The target is a LysR family transcriptional regulator from Xanthomonas citri, and the sequence used here may cover only one domain of it. The binding site is a mostly helical, leucine-rich patch bordered by arginines and glutamines.

Target sequence: MQPSPEPNLRHLYALVVVHQAGSVSAAAPRVNLSQPALTQAVARLEQQLGVRLFDRHPGGMSATEAAGLLVPRIERVLAHLGRGVG

Starting minibinder, 87 residues: SLEEAKAKLSRFLLKFAKNSDDDEAVFQAIIYGAALIDAPDEEEIVETIEEYEREVKDADDEDAKELLRLMEDFGKERAKALKKRKR

Backbone model:
Amino acid sequence: MQPSPEPNLRHLYALVVVHQAGSVSAAAPRVNLSQPALTQAVARLEQQLGVRLFDRHPGGMSATEAAGLLVPRIERVLAHLGRGVG
Amino acid sequence: SLEEAKAKLSRFLLKFAKNSDDDEAVFQAIIYGAALIDAPDEEEIVETIEEYEREVKDADDEDAKELLRLMEDFGKERAKALKKRKR
Repeated sequence: MQPSPEPNLRHLYALVVVHQAGSVSAAAPRVNLSQPALTQAVARLEQQLGVRLFDRHPGGMSATEAAGLLVPRIERVLAHLGRGVG
Repeated sequence: SLEEAKAKLSRFLLKFAKNSDDDEAVFQAIIYGAALIDAPDEEEIVETIEEYEREVKDADDEDAKELLRLMEDFGKERAKALKKRKR
């Protein structure tokens, strides 16, 4: 694993998919990452942003208010960039 | 302190996202804030802040300019912390 100082667009997209799917287990196959790798990617983004995006509990993860504020903005911009990459 | 500067930046980022209708501005704030917090050296800290400044310098958006000031404050604290670790 490389030390990377800036956010990875794939990891930002993974964050969007976790938010959409409601769990790491449902999101992992959609972004082609293992569950441990996806969990680690989410945790790294939380560290980089200084905010908690998901609450961990024995039954899984649930989105925080911060995720509700940030993730939809990321999703809309990434969708636009995907269409504009021509 | 570094922790105080990070907390101020993170809290204001959430306020900015809550109050702004500009998805691109919020996205830019997220990207540059994250890159700044995890920058590996002083050169990357400076480059990150300068790139964000170019994105917001002509904007009539006082909240984006406040984010820039908070990033500058964090960058100063981060640069100090990085120098101590290299000793």

All structures and binding effects described here are predicted by computation, and none has been measured.

The starting binder docks mainly through its first two helices. On helix 1, Ser10 hydrogen-bonds to the backbone of target Leu49, and Leu14 rests against target Val51, Ala66 and Leu70. On helix 2, Phe27 and Ile30 cover the hydrophobic middle of the site, while Asp23 forms salt bridges with target Arg73 and Arg76, and Asp38 with target Arg44. Each round edits the best design so far, and only improvements carry forward.

Round 1 tries I37L in helix 2, which underperforms in silico and is dropped. Both side chains lie against target Gln48 and Leu49, but with leucine here, binder Ile30 loses its contact with Leu49. Moving the side chain's branch point may disturb the neighbouring packing.

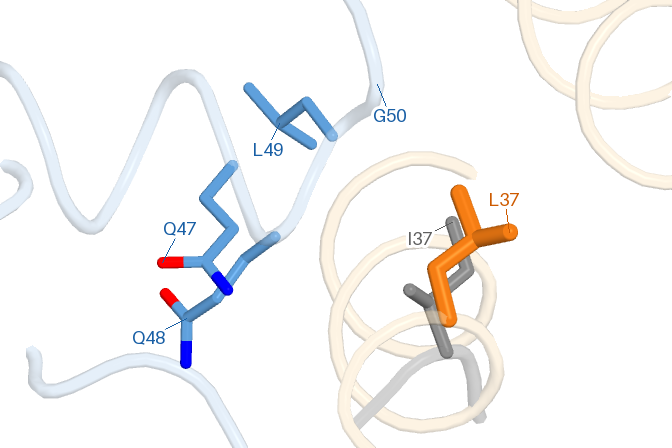
I37L beside target Gln48 and Leu49, with the old side chain in gray, the new one in orange and target residues in blue. Dashes in these pictures mark polar contacts in a single prediction; the text follows the consensus of the predictions, so the two can differ.

Round 2 makes G33I in helix 2, and the design is more likely to bind, by the model. Glycine only grazes target Gln48, while isoleucine brushes Leu49 too, and binder Leu13 gains a contact with target Leu70. The direct contact is light, so some of the benefit may come from replacing a flexible glycine within a helix. The edit is kept.

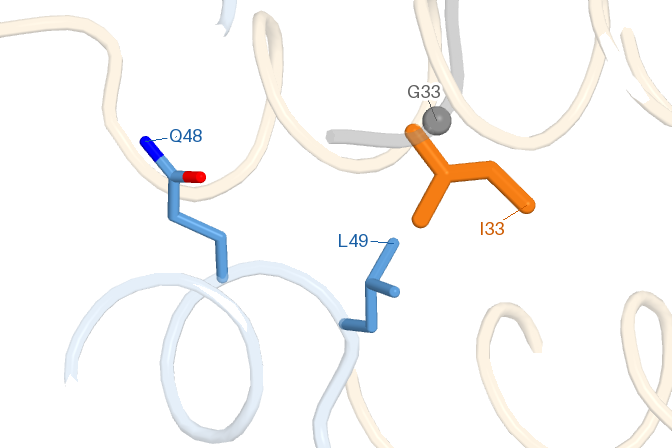
G33I with target Gln48 and Leu49.

In round 3, S10D in helix 1 is predicted to be very harmful and is discarded. Serine hydrogen-bonds to the backbone of target Leu49 and fits against Gly50, whereas with aspartate the binder cannot be placed reliably. A likely reason is that a carboxylate cannot donate a hydrogen bond as a hydroxyl does, and is costly to bury.

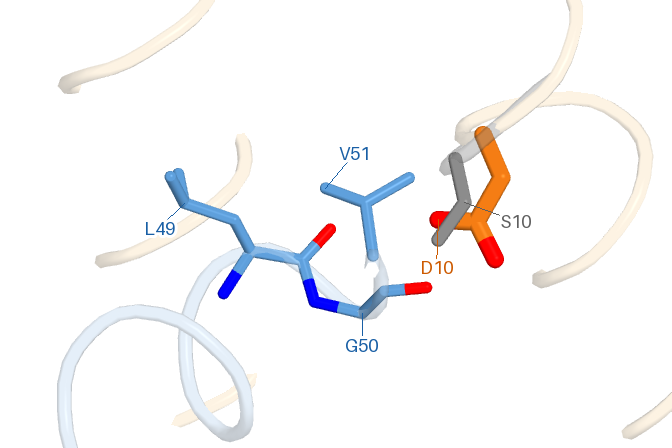
S10D with target Leu49, Gly50 and Val51.

Round 4 brings A34I in helix 2, which outperforms the best design so far in silico. Alanine touches target Pro7 and Gln48, while isoleucine reaches Asn8, Gln48 and Leu49, and binder Ile33 now settles against Leu49 as well. Fuller coverage of that leucine plausibly outweighs the packing lost between binder Ile31 and target Pro7, and between binder Asp38 and target Gln48. A34I is carried forward with G33I.

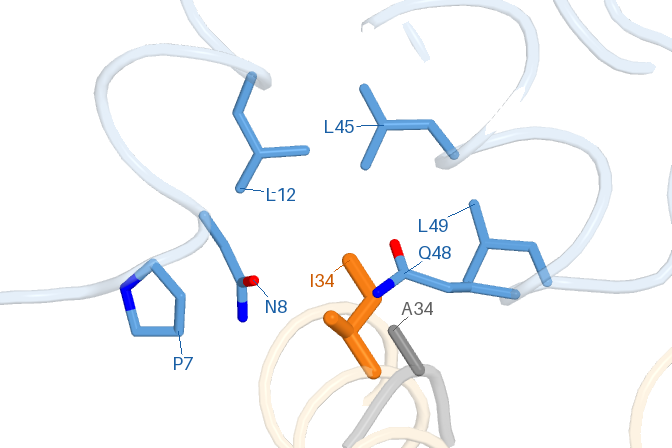
A34I among target Pro7, Asn8, Gln48 and Leu49.

Round 5 tests Y32H, which is predicted to be harmless but brings no gain, so tyrosine stays. Although this position is on helix 2, neither ring makes lasting contact with the target.

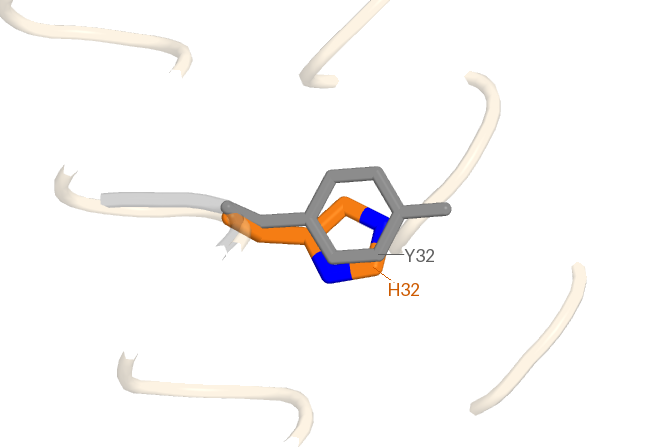
Y32H, with no target residue close enough to draw.

In round 6, E51S in helix 3 leaves predicted binding about the same and is not kept. Glutamate has no stable target contact, serine skims target Pro3, Ser4 and Pro5, and binder Ala35 picks up Pro5. Light contacts with the target's N-terminal stretch seem to be worth little.

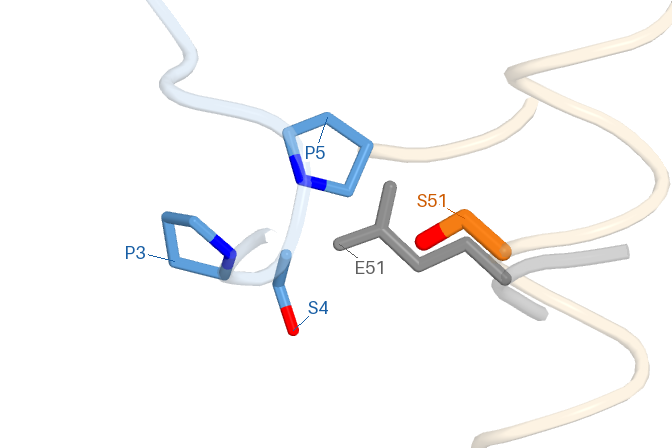
E51S near target Pro3, Ser4 and Pro5.

Round 7 puts D21T in the loop between helices 1 and 2, and it ties in silico, so Asp21 remains. Either residue only just reaches target Arg73, which suggests that this negative charge contributes little.

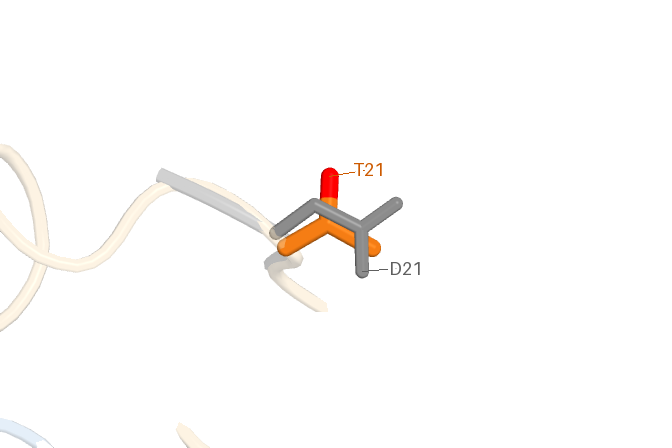
D21T, shown without target residues.

Round 8 combines V26W + D38P in helix 2, and the design is far less likely to bind, by the model. Beforehand, Val26 leans on target Arg73 and Asp38 hydrogen-bonds to target Gln48. Afterwards, no dependable complex emerges. Tryptophan may crowd the arginine, and proline both removes a polar side chain and tends to break helices, but the blame cannot be divided. Both edits are dropped.

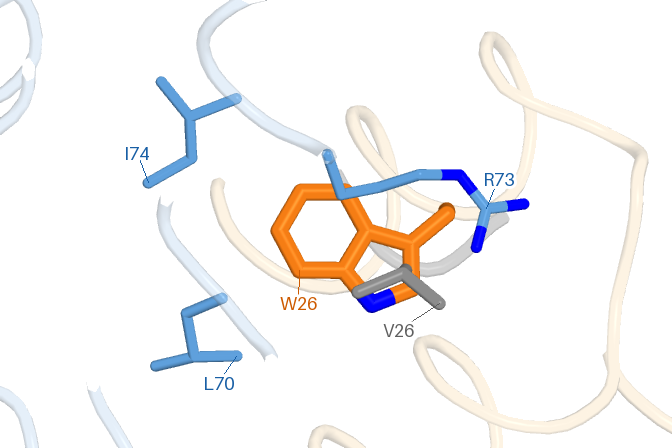
V26W with target Leu70, Arg73 and Ile74.

Round 9 tries I37F, which performs about equally in silico and is not adopted. Ile37 now rests on target Gln48 alone, and phenylalanine adds Leu49 to no evident benefit. Since leucine fared worse here in an earlier design, neither size nor hydrophobicity alone explains this position.

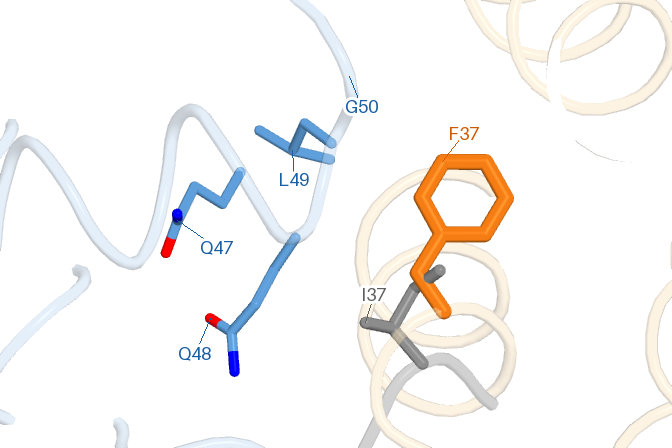
I37F beside target Gln48 and Leu49.

In round 10, A35R in helix 2 is predicted to be neutral, and alanine stays. Alanine grazes target Asn8, while arginine lies against Pro7. Binder Ile31 and Ile34 also gain target Pro7, and binder Glu44 gains Pro5, but Ile33 loses target Leu49 and Ile34 loses Asn8. The gains and losses may simply cancel.

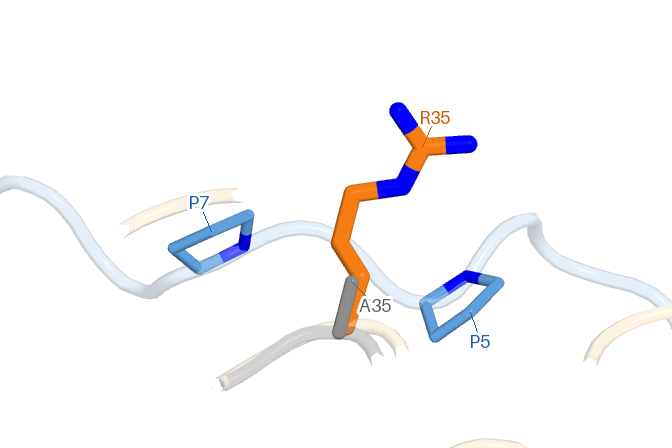
A35R with target Pro5 and Pro7.

Round 11 pairs E4K + K6H in helix 1, and the combination is predicted to be helpful. Position 4 has no lasting target contact with either charge. At position 6, lysine's hydrogen bond to the backbone of target Gln47 gives way to one from histidine to the backbone of Gln48. The shorter, stiffer side chain may suit that edge of the site, but neither edit is tested alone, so the credit belongs to the pair. Both are kept.

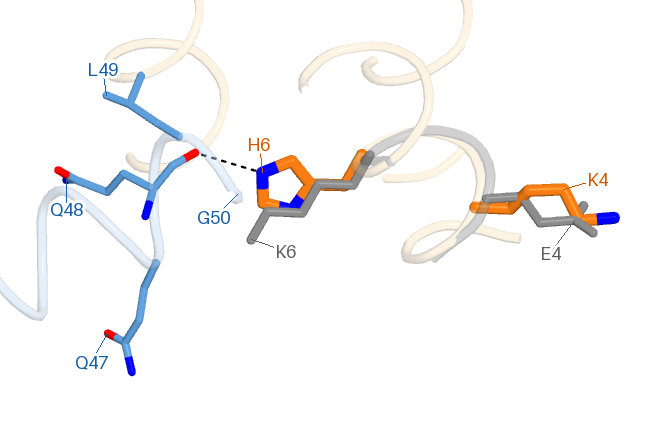
E4K + K6H, with target Gln47, Gln48, Leu49 and Gly50.

Round 12 makes E51S + E55Y, and the design is about as likely to bind as before, by the model. Neither helix 3 position holds on to the target before or after, and the pair is set aside.

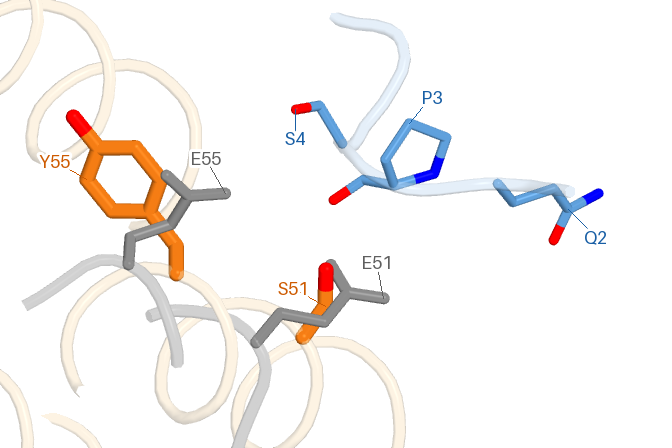
E51S + E55Y with target Gln2, Pro3 and Ser4.

In round 13, E55Y + R87Q makes no real difference in silico and is not kept. The edits sit in helix 3 and at the binder's C-terminus, where neither old nor new side chains engage the target steadily.

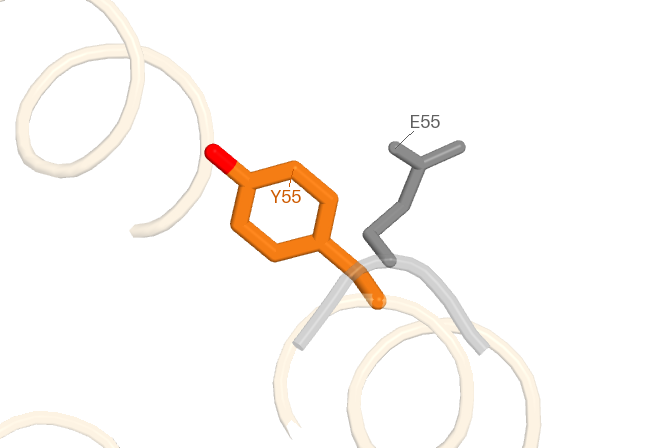
E55Y, with no target residue in drawing range.

Round 14 tests Y32H + R85A, which is predicted to be harmless, without improving anything. Position 32 again finds no steady partner on the target, nor does position 85 in the binder's tail. Neither edit carries forward.

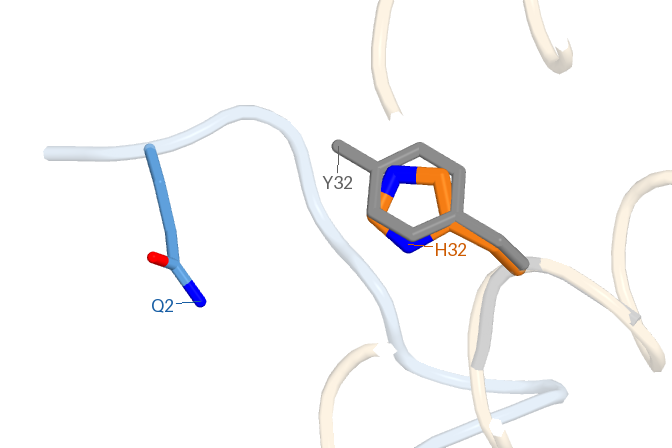
Y32H with target Gln2.

Round 15 introduces A17E + V26Y, which underperforms badly in silico and is rejected. Ala17 in helix 1 sits against target Leu69 and hydrogen-bonds through its backbone to Arg73, the same arginine that binder Val26 touches. With both replaced, the model finds no convincing docked arrangement. As in round 8, a large aromatic at position 26 accompanies the collapse, which suggests crowding around Arg73, though a glutamate pressed against Leu69 could also be responsible.

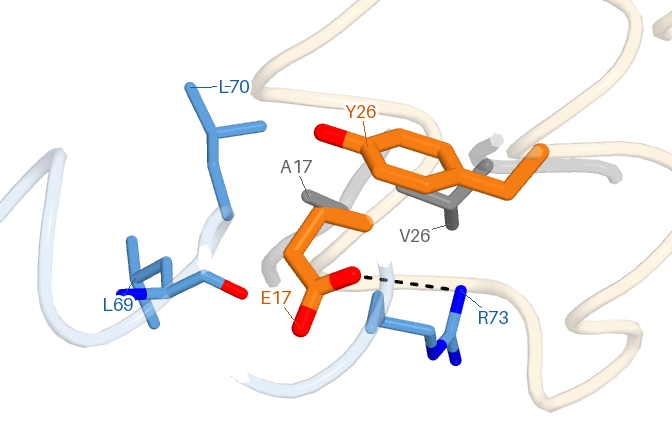
A17E + V26Y with target Leu69, Leu70 and Arg73.

In round 16, D58Q leaves the computed binding essentially unchanged, so aspartate stays. This binder loop position makes no sustained target contact, with or without its charge.

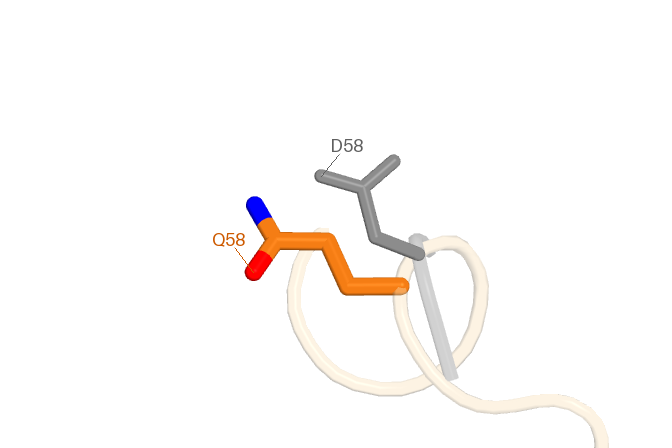
D58Q, with no target residue near enough to show.

Round 17 applies D23G + Q28L in helix 2, and the design is less likely to bind, by the model. Asp23 lies against target Arg73 and Arg76 and forms salt bridges with them, whereas glycine merely brushes Arg73 and Val77. Position 28 stays out of steady contact either way. The lost charge pairing is the likeliest cause, although it is not isolated and glycine may also loosen the helix. The pair is dropped.

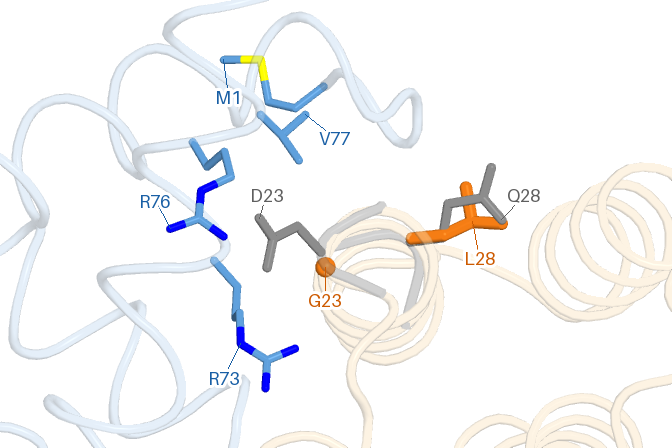
D23G + Q28L with target Arg73, Arg76 and Val77.

Round 18 tries L14F in helix 1, which is predicted to be harmful, so leucine stays. Leucine nestles among target Val51, Ala66 and Leu70, while phenylalanine keeps Ala66 but shifts to Glu65 and Leu69. Binder Ala17 loses its contact with Leu69, and a new salt bridge from binder Lys18 to Glu65 does not make up the difference. The ring probably fits poorly in the hollow that leucine fills.

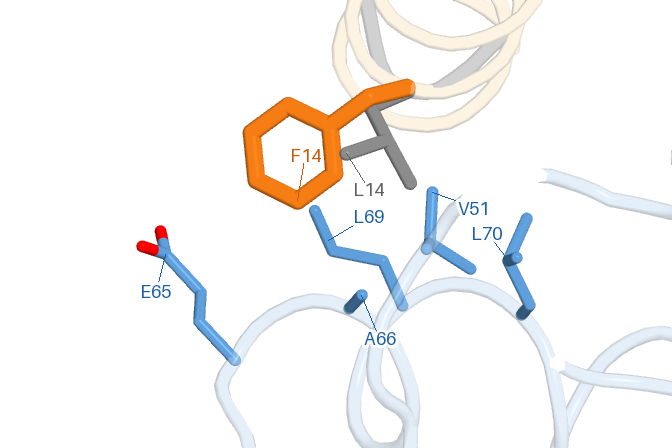
L14F among target Val51, Glu65, Ala66, Leu69 and Leu70.

In round 19, E24K in helix 2 comes out level in silico and is not adopted. Both side chains only skim target Val77, which may be why reversing the charge matters so little right beside binder Asp23.

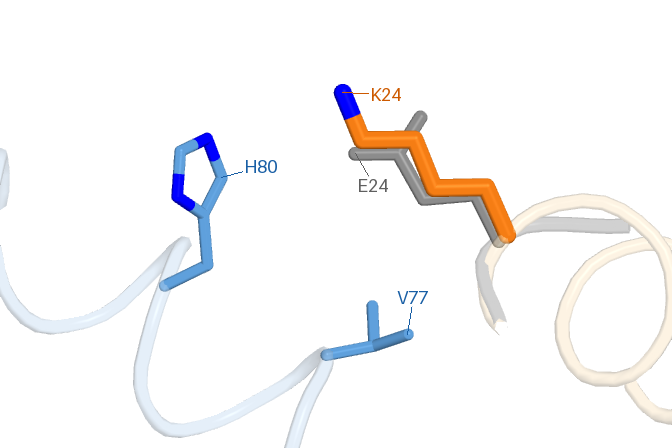
E24K with target Val77 and His80.

The best design overall is the one from round 11, carrying E4K + K6H + G33I + A34I. By the model, it is far more likely to bind than the starting design, and its interface is predicted with confidence.

Final sequence: SLEKAHAKLSRFLLKFAKNSDDDEAVFQAIIYIIALIDAPDEEEIVETIEEYEREVKDADDEDAKELLRLMEDFGKERAKALKKRKR

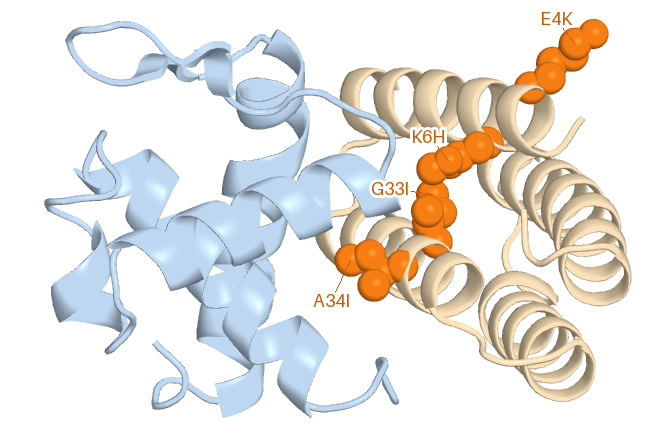
The final complex, with the target in pale blue, the binder in pale orange and the side chains that differ from the start as orange spheres.

For this target, the predictions favor a binder with closely fitted hydrophobic side chains along two helices. Binder Leu13 and Leu14 cover target Leu70, Phe27 lies across target Leu12, Ile74, Val77 and Leu78, and Ile30 spans target Leu49, Leu70 and Ile74. Of these, only position 14 is tested, and it prefers leucine to phenylalanine. Near target Gln48 and Leu49, isoleucines at binder positions 33 and 34 do better than the original glycine and alanine.

Around that core, the predictions favor a small hydrogen-bond donor at binder position 10 and keeping the aspartates at 23 and 38 opposite the target's arginines, though each aspartate is changed only in a pair. His6, which bonds to the target backbone, is favored together with Lys4. They argue against aspartate at 10 and leucine at 37 and, on the evidence of paired edits, against glutamate at 17, glycine at 23, large aromatics at 26 and proline at 38. The edits tried in helix 3, the loops and the tail offer no predicted gain.